A helical minibinder against a bacterial CRM domain

A tyrosine on a loop near the start of the chain marked one edge of the site on our target, a bacterial CRM domain-containing protein. Beside it lay a strand rich in isoleucine, flanked by helices bearing arginines and glutamates.

The target sequence was: MSKILYITGKQARYLRGLGHHLSPLVMIGKDGLTDNLREALEAVLVAHELVKVKIQDGCPHSREGAAELLSNQTKSRIAQIIGKTFLLYRENQELKDDQKIKLPSTK

The starting design, a minibinder of 92 residues, was: SFKRLIRRYLREIKRYMKEIKRLRAEAAKVDPELAQHIKEALEDAEEAQAEVEAAEAAGVDSEEEREELEELVDTVNSFVVIFRRALRQLNQ

Predicted structure:
């Protein structure tokens, strides 16, 4: 049975609520998806589990395309695509319990 | 105009919901648990559609209302992206 990189609608709604007030910590500009951007996103995902990415004017990627590419590259899940931003989620088992996001159950 | 914007958003939501229904039916064939999750997302999409329809009836044009409507449409599109990806992975 292969593992699927997705979240449920209930989980997406929960993560959207948590992310609504987040400031984007990663921004994609005219240079697109560079190695430096990927490394910055990786570091932020290690620290925060839920990350808002902003697409700035001049970005050569659609928001959906960027979200899919970065989700694949970082093995994170897309929780939301809203406006010029998207939310990526990746569980970090190394975080203390009170720092971890507790997703609602899949059932 | 605001009316044209709402009509566009309703068309987009209806298109996205049609795709979500197709994804649910496809998921039911290979992963019933995924199909149940898509069903839950479709229920959220139906609520989003109802909210946009209510805004059409109310006719209140403000920056806040336009932002709220855009967020509703984007939420439904997010489900399409999420579950289309999930099915693509199952079919690979």
């Amino acid at each position: 049975m292969s593992k699927i990189l997705y979240i449920t609608g209930k989980q997406a709604r929960y993560l959207r609520g948590l992310g609504h007030h987040l400031s984007p910590l990663v921004m994609i500009g005219k240079d697109g998806l560079t190695d430096n951007l990927r490394e910055a996103l990786e570091a932020v995902l290690v620290a925060h589990e839920l990350v808002k990415v902003k697409i700035q004017d001049g970005c050569p990627h659609s928001r959906e395309g960027a979200a899919e590419l970065l989700s694949n590259q970082t093995k994170s899940r897309i929780a939301q695509i809203i406006g010029k931003t998207f939310l990526l989620y990746r569980e970090n088992q190394e975080l203390k319990d009170d720092q971890k996001i507790k997703l609602p159950s899949t059932k | 105009s605001f009316k044209r914007l709402i009509r566009r958003y309703l068309r987009e939501i209806k298109r996205y919901m049609k795709e979500i229904k197709r994804l649910r039916a496809e998921a039911a064939k290979v992963d019933p648990e995924l199909a149940q999750h898509i069903k839950e997302a479709l229920e959220d999409a139906e609520e989003a559609q109802a909210e946009v329809e209510a805004a059409e009836a109310a006719g209140v044009d403000s920056e806040e209302e336009r932002e709220e409507l855009e967020e509703l449409v984007d939420t439904v599109n997010s489900f399409v992206v999420i579950f289309r990806r999930a099915l693509r992975q199952l079919n690979q």

Every structure here was computed, and every verdict on binding was a prediction from the modeled interface rather than a measurement.

At the outset, the binder's third helix ran along the target's strand, while its second helix reached that tyrosine, Y6, and the target's R13. Each step made one swap in the best design so far, which I'll call the parent.

We began with E71L, in the binder's third helix, where the glutamate only grazed the target's H20 and I82. The thing to know about E71L is that it weakened the predicted interaction. The variant had no reliable placement on the target, perhaps because a charged side chain suited this edge better than a greasy one. E71 stayed.

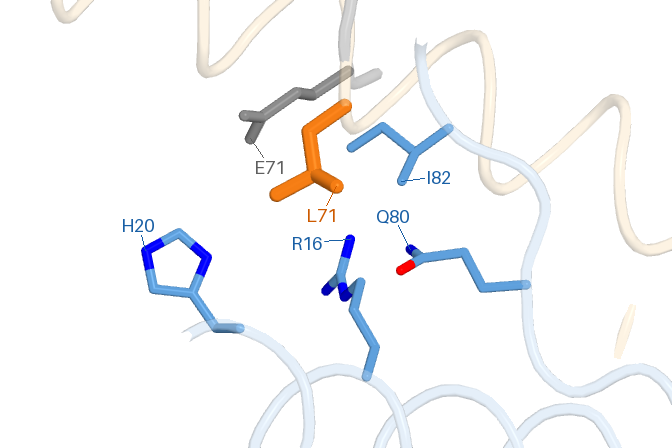
E71L is shown near target R16, H20, Q80 and I82, with the old side chain gray, the new one orange and the target's residues blue. Only one of the repeated predictions is pictured each time, with dashes for its possible hydrogen bonds; the text counts only contacts that most of the models share.

Q89Y, near the end of the same helix, replaced a glutamine that brushed the target's L5. For predicted binding, Q89Y was detrimental. No dependable complex emerged, and so faint an original contact did little to explain why. The swap was dropped.

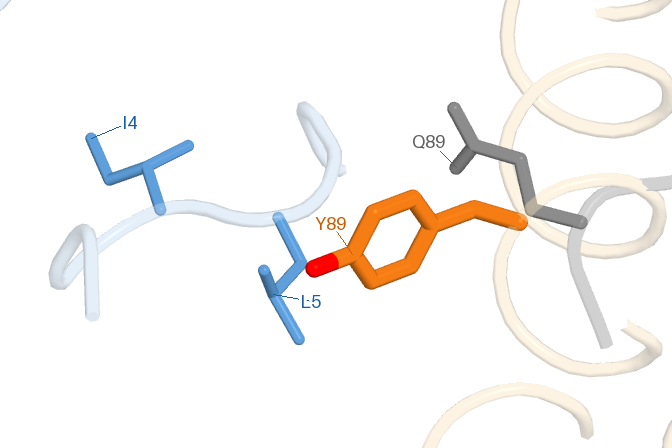
Q89Y is shown beside target I4 and L5.

T75W changed a third-helix threonine that hydrogen-bonded to the target's R16. With T75W, the binder was predicted to hold the target more firmly. The tryptophan lay against target A12, R13, R16 and Q80. Arginines offer flat faces and long carbon stems as well as charge, so covering them with a broad ring probably repaid the lost hydrogen bond. This design became the parent.

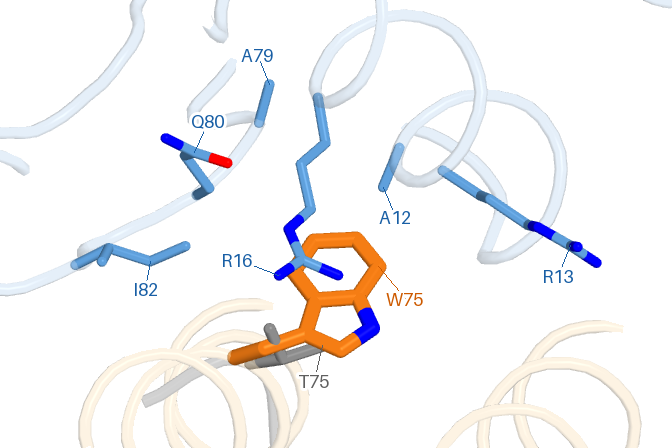
T75W is shown among target A12, R13, R16 and Q80.

One turn along, F79I replaced a phenylalanine resting on the target's G9. Carrying F79I, the design was expected to be a weaker binder than the parent. The isoleucine found no lasting contact, although the binder's F83 picked up packing against target T8 and G9. Glycine leaves backbone exposed, which a ring probably reached better than a shorter, branched side chain. F79 was kept.

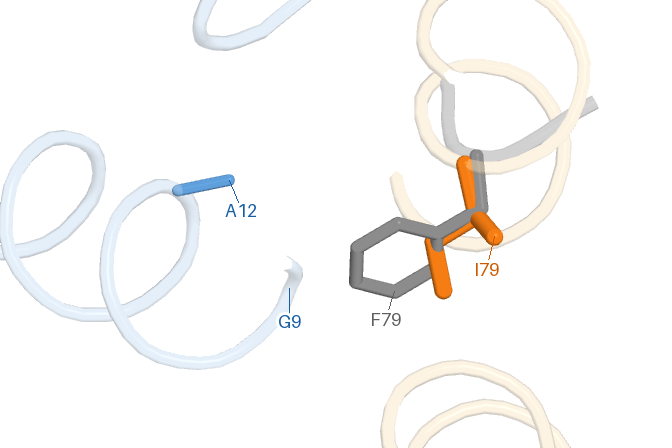
F79I is shown with target G9 and A12.

A50K, in the second helix, changed an alanine with no persistent partner on the target. A50K was computed to be binding-neutral. The lysine found no partner either, presumably because it sat outside the interface, and it was not carried forward.

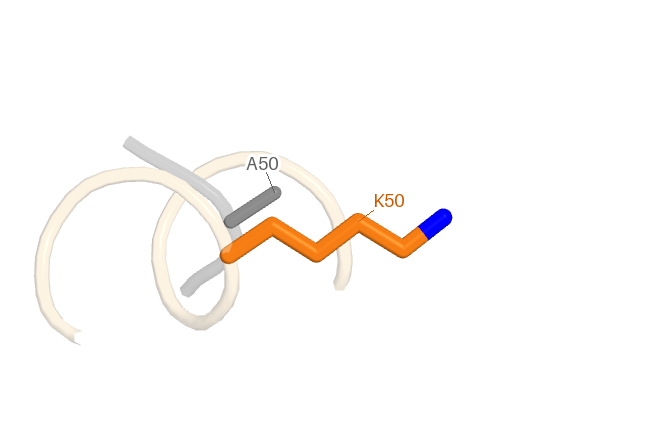
A50K is shown with no target residue near enough to draw.

I6L altered the binder's first helix, where the isoleucine lay clear of the target. The thing to know about I6L is that it left the predicted interaction about the same. The leucine also lay clear, likely giving the target nothing new to sense. The parent stood.

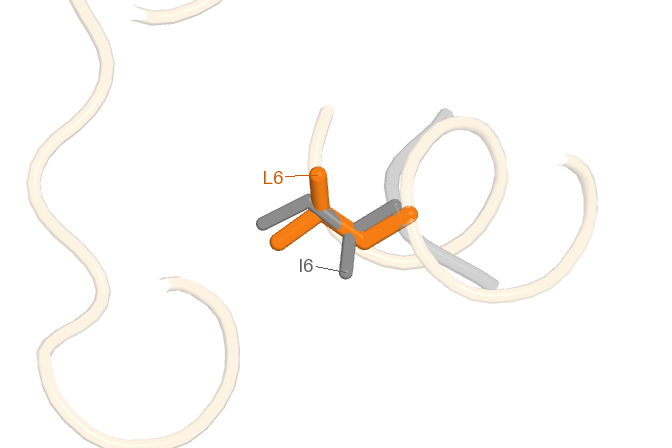
I6L is shown without any nearby target residue.

E47Y replaced a second-helix glutamate that lightly touched the target's R13. For modeled binding, E47Y was strongly detrimental, and it was discarded. The binder could no longer be placed with confidence. A negative charge near the arginine may have helped from a distance, but the light contact alone did not explain so large a loss.

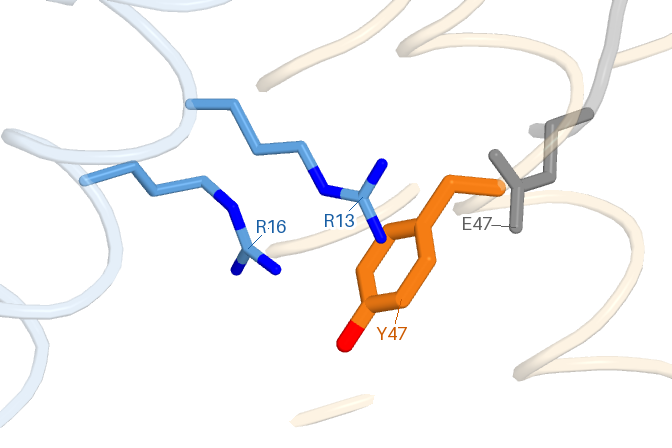
E47Y is shown near target R13 and R16.

A86L enlarged a third-helix alanine that sat against the target's Y6. With A86L, the binder was predicted to hold the target far less firmly. No trustworthy arrangement of the pair emerged. Alanine's methyl group probably allowed a close approach that leucine obstructed, and A86 remained.

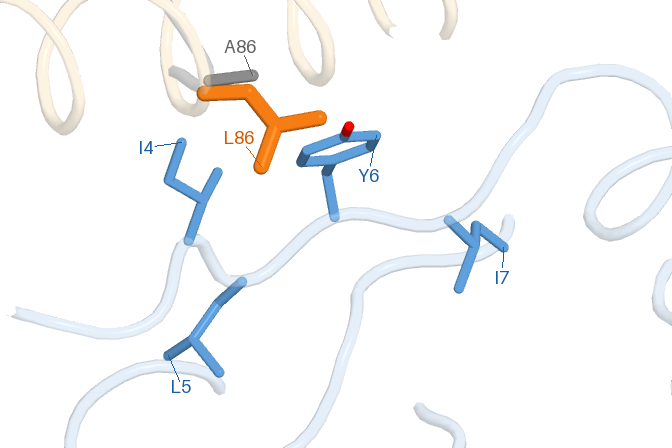
A86L is laid onto the parent's pose beside target I4, L5, Y6 and I7.

I82L changed the binder's own I82, a third-helix residue nestled against I78 of the target's strand. Carrying I82L, the design was expected to be a much weaker binder than the parent. Its position on the target became uncertain. Leucine matches isoleucine in size but branches farther from the backbone, so shape probably mattered here. The isoleucine stayed.

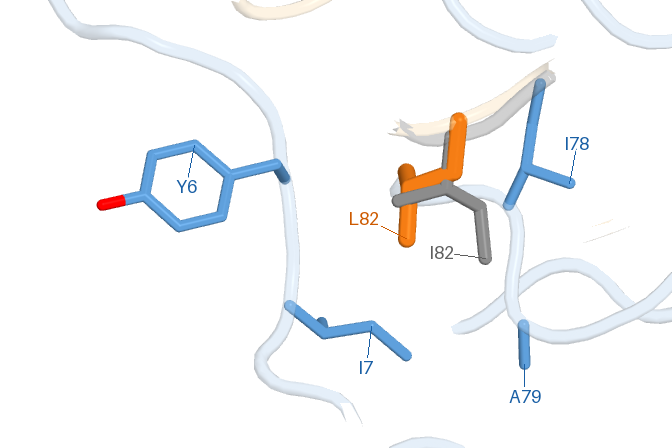
I82L is overlaid on the parent's pose near target Y6, I7, I78 and A79.

H37L replaced a second-helix histidine touching the target's loop residues Y6, T8 and T106. H37L was a large loss for predicted binding and was set aside. It yielded no convincing complex. Those neighbors all carry hydroxyl groups, and a flat, polar ring plausibly suited them better than a hydrocarbon.

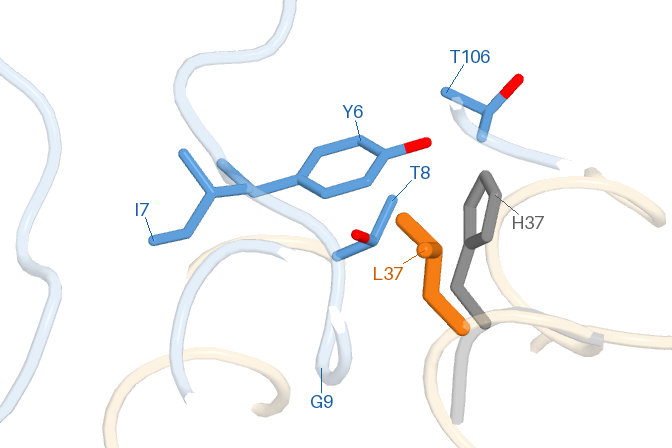
H37L is placed on the parent's pose with target Y6, T8 and T106.

N77K changed a third-helix asparagine that hydrogen-bonded to the target's E64. The thing to know about N77K is that it greatly weakened the predicted interaction. There was no reliable pose to inspect. Lysine can pair with glutamate, but here it may have been too long, or been repelled by the target's neighboring R63. N77 was retained.

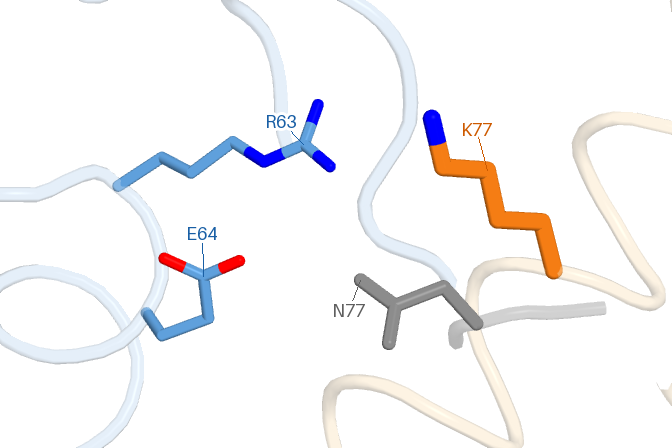
N77K is shown beside target R63 and E64.

A86V returned to the binder's alanine against target Y6. For computed binding, A86V was severely detrimental, and the parent stood. The variant lacked a credible placement, suggesting that even a small branched side chain crowded this spot. Valine's poorer fit to helices may have added to the cost.

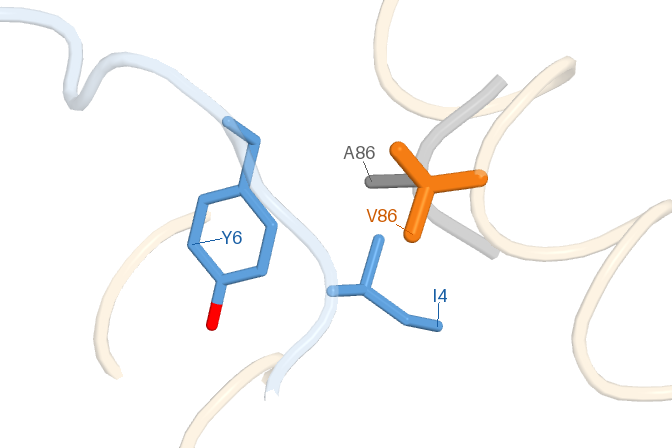
A86V is shown with target I4 and Y6.

W75L replaced the binder's tryptophan spanning target A12, R13, R16 and Q80. With W75L, the binder's modeled hold on the target was far less firm. No well-defined complex remained. Leucine offered neither tryptophan's broad face nor threonine's hydrogen bond, so greasiness alone was apparently insufficient. W75 was kept.

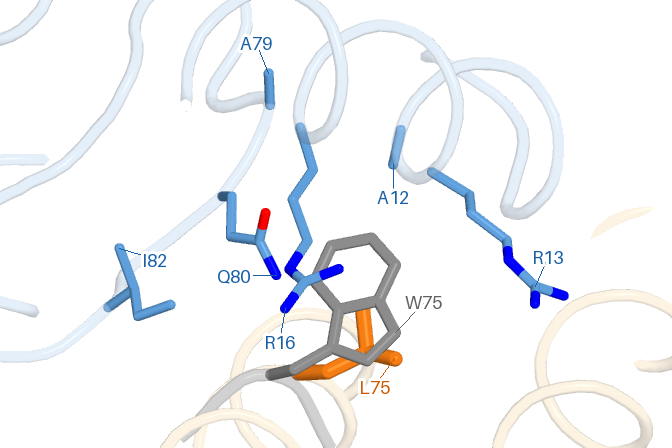
W75L is shown among target A12, R13, R16 and Q80.

D44E lengthened a second-helix aspartate that formed a salt bridge with the target's R13. Carrying D44E, the design was expected to be a much stronger binder than the parent. The glutamate kept the bridge and also packed against target G9 and R13. Elsewhere, binder W75 traded target Q80 for target I82, while binder F79 reached target A12 and binder V81 reached target E64. The extra methylene probably let the charges pair while the surrounding surfaces settled together. D44E joined T75W in the parent.

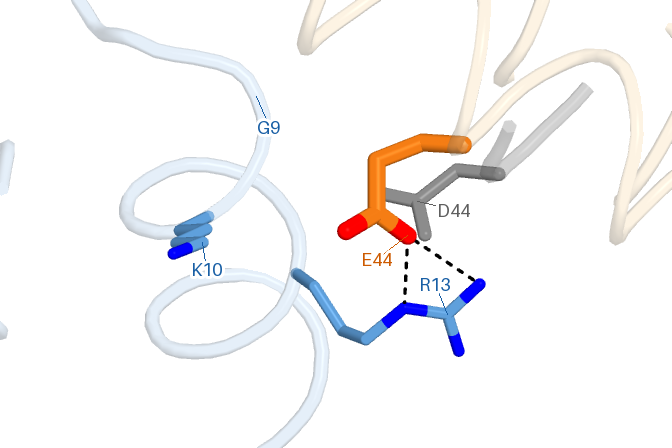
D44E is shown beside target G9, K10 and R13.

L72E changed a third-helix leucine that skimmed the target's R16. L72E was a gain for predicted binding. The glutamate formed a salt bridge with R16, and this new charge pair was the likely reason. Binder W75 also regained target Q80, and binder H37 gained a hydrogen bond to target Y6 while losing touch with target T106. The swap was carried forward.

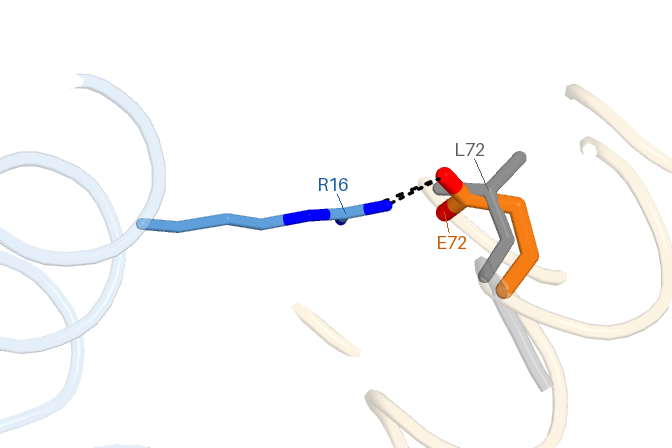
L72E is shown with target R16.

A86L was then tried on this updated parent, whose alanine still rested on target Y6. The thing to know about A86L here is that it sharply weakened the predicted interaction. The leucine did touch Y6, binder D31 gained a hydrogen bond to that tyrosine, and binder R85 packed against target E68. However, binder H37 and N77 lost their hydrogen bonds to target Y6 and E64, respectively, and binder F83 came away from Y6. The added bulk seemed to displace its neighbors, and the swap was rejected.

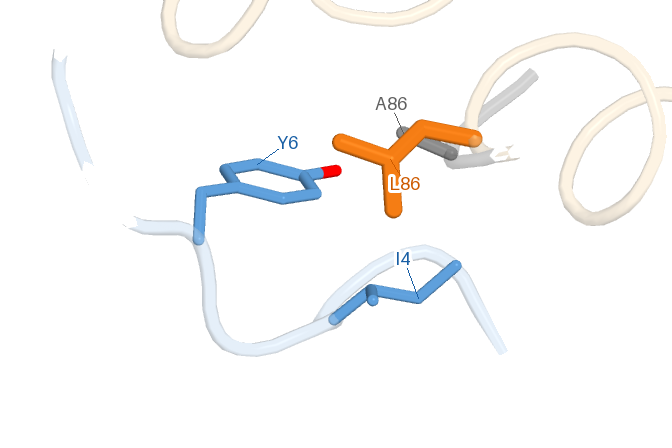
A86L is shown next to target I4 and Y6.

A86F put an aromatic ring in place of the same alanine against target Y6. For modeled binding, A86F was highly detrimental. The ring touched target L5 and Y6, but the tyrosine again lost its hydrogen bond with binder H37 and its packing with binder F83. Crowding was the likeliest explanation for every replacement tried here, and the alanine stayed.

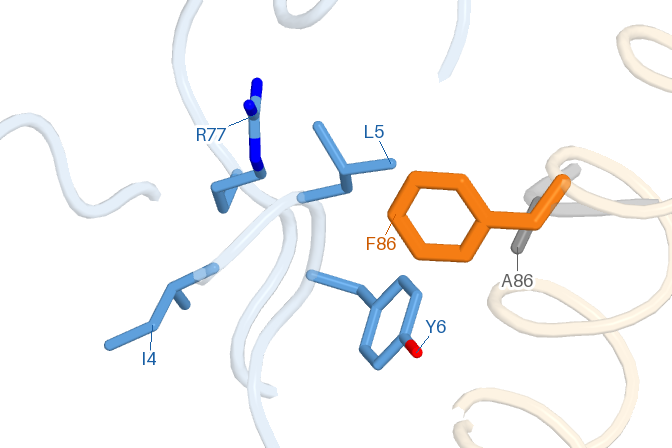
A86F is shown near target I4, L5 and Y6.

The best design overall carried T75W, D44E and L72E, and it was predicted to bind far better than the start, with a confidently modeled interface.

Its sequence was: SFKRLIRRYLREIKRYMKEIKRLRAEAAKVDPELAQHIKEALEEAEEAQAEVEAAEAAGVDSEEEREELEEEVDWVNSFVVIFRRALRQLNQ

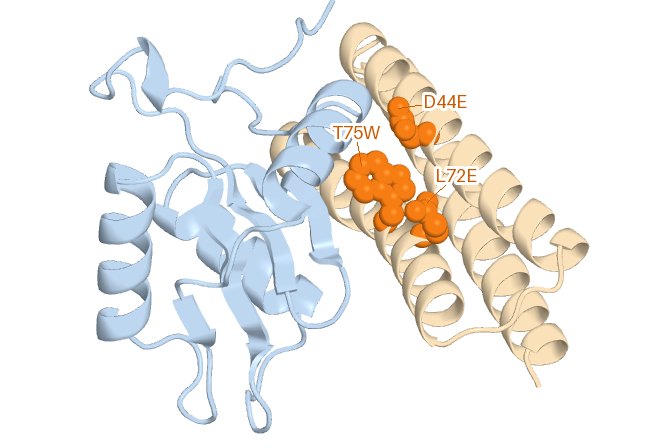
The whole final complex is shown with the target pale blue, the binder pale orange, and the side chains from D44E, L72E and T75W as orange spheres.

So what did this target want from a binder? Around its R13 and R16, the predictions favored a broad aromatic ring flanked by acids: binder W75 lying across the arginines, with E44 and E72 pairing with their charges. They also favored a ring at binder position 79 over target G9, and isoleucine at binder position 82 against target I78. Around target Y6, they preferred the binder's polar H37 and tiny A86, and opposite target E64, its neutral N77.

Other binder residues supported the modeled interface but were never varied. D74 and S78 hydrogen-bonded to the target's backbone, D74 and R88 paired with target R63 and E68, R85 reached target S71 and N72, and L34, V81 and F83 supplied packing.

The predictions argued against enlarging binder A86, putting lysine at 77 or tyrosine at 89, trading the peripheral E47 and E71 for greasier residues, and treating leucine as a stand-in for an interface ring or isoleucine. What they favored was charge with enough reach, broad rings on open surfaces, and a small side chain where the two proteins came close.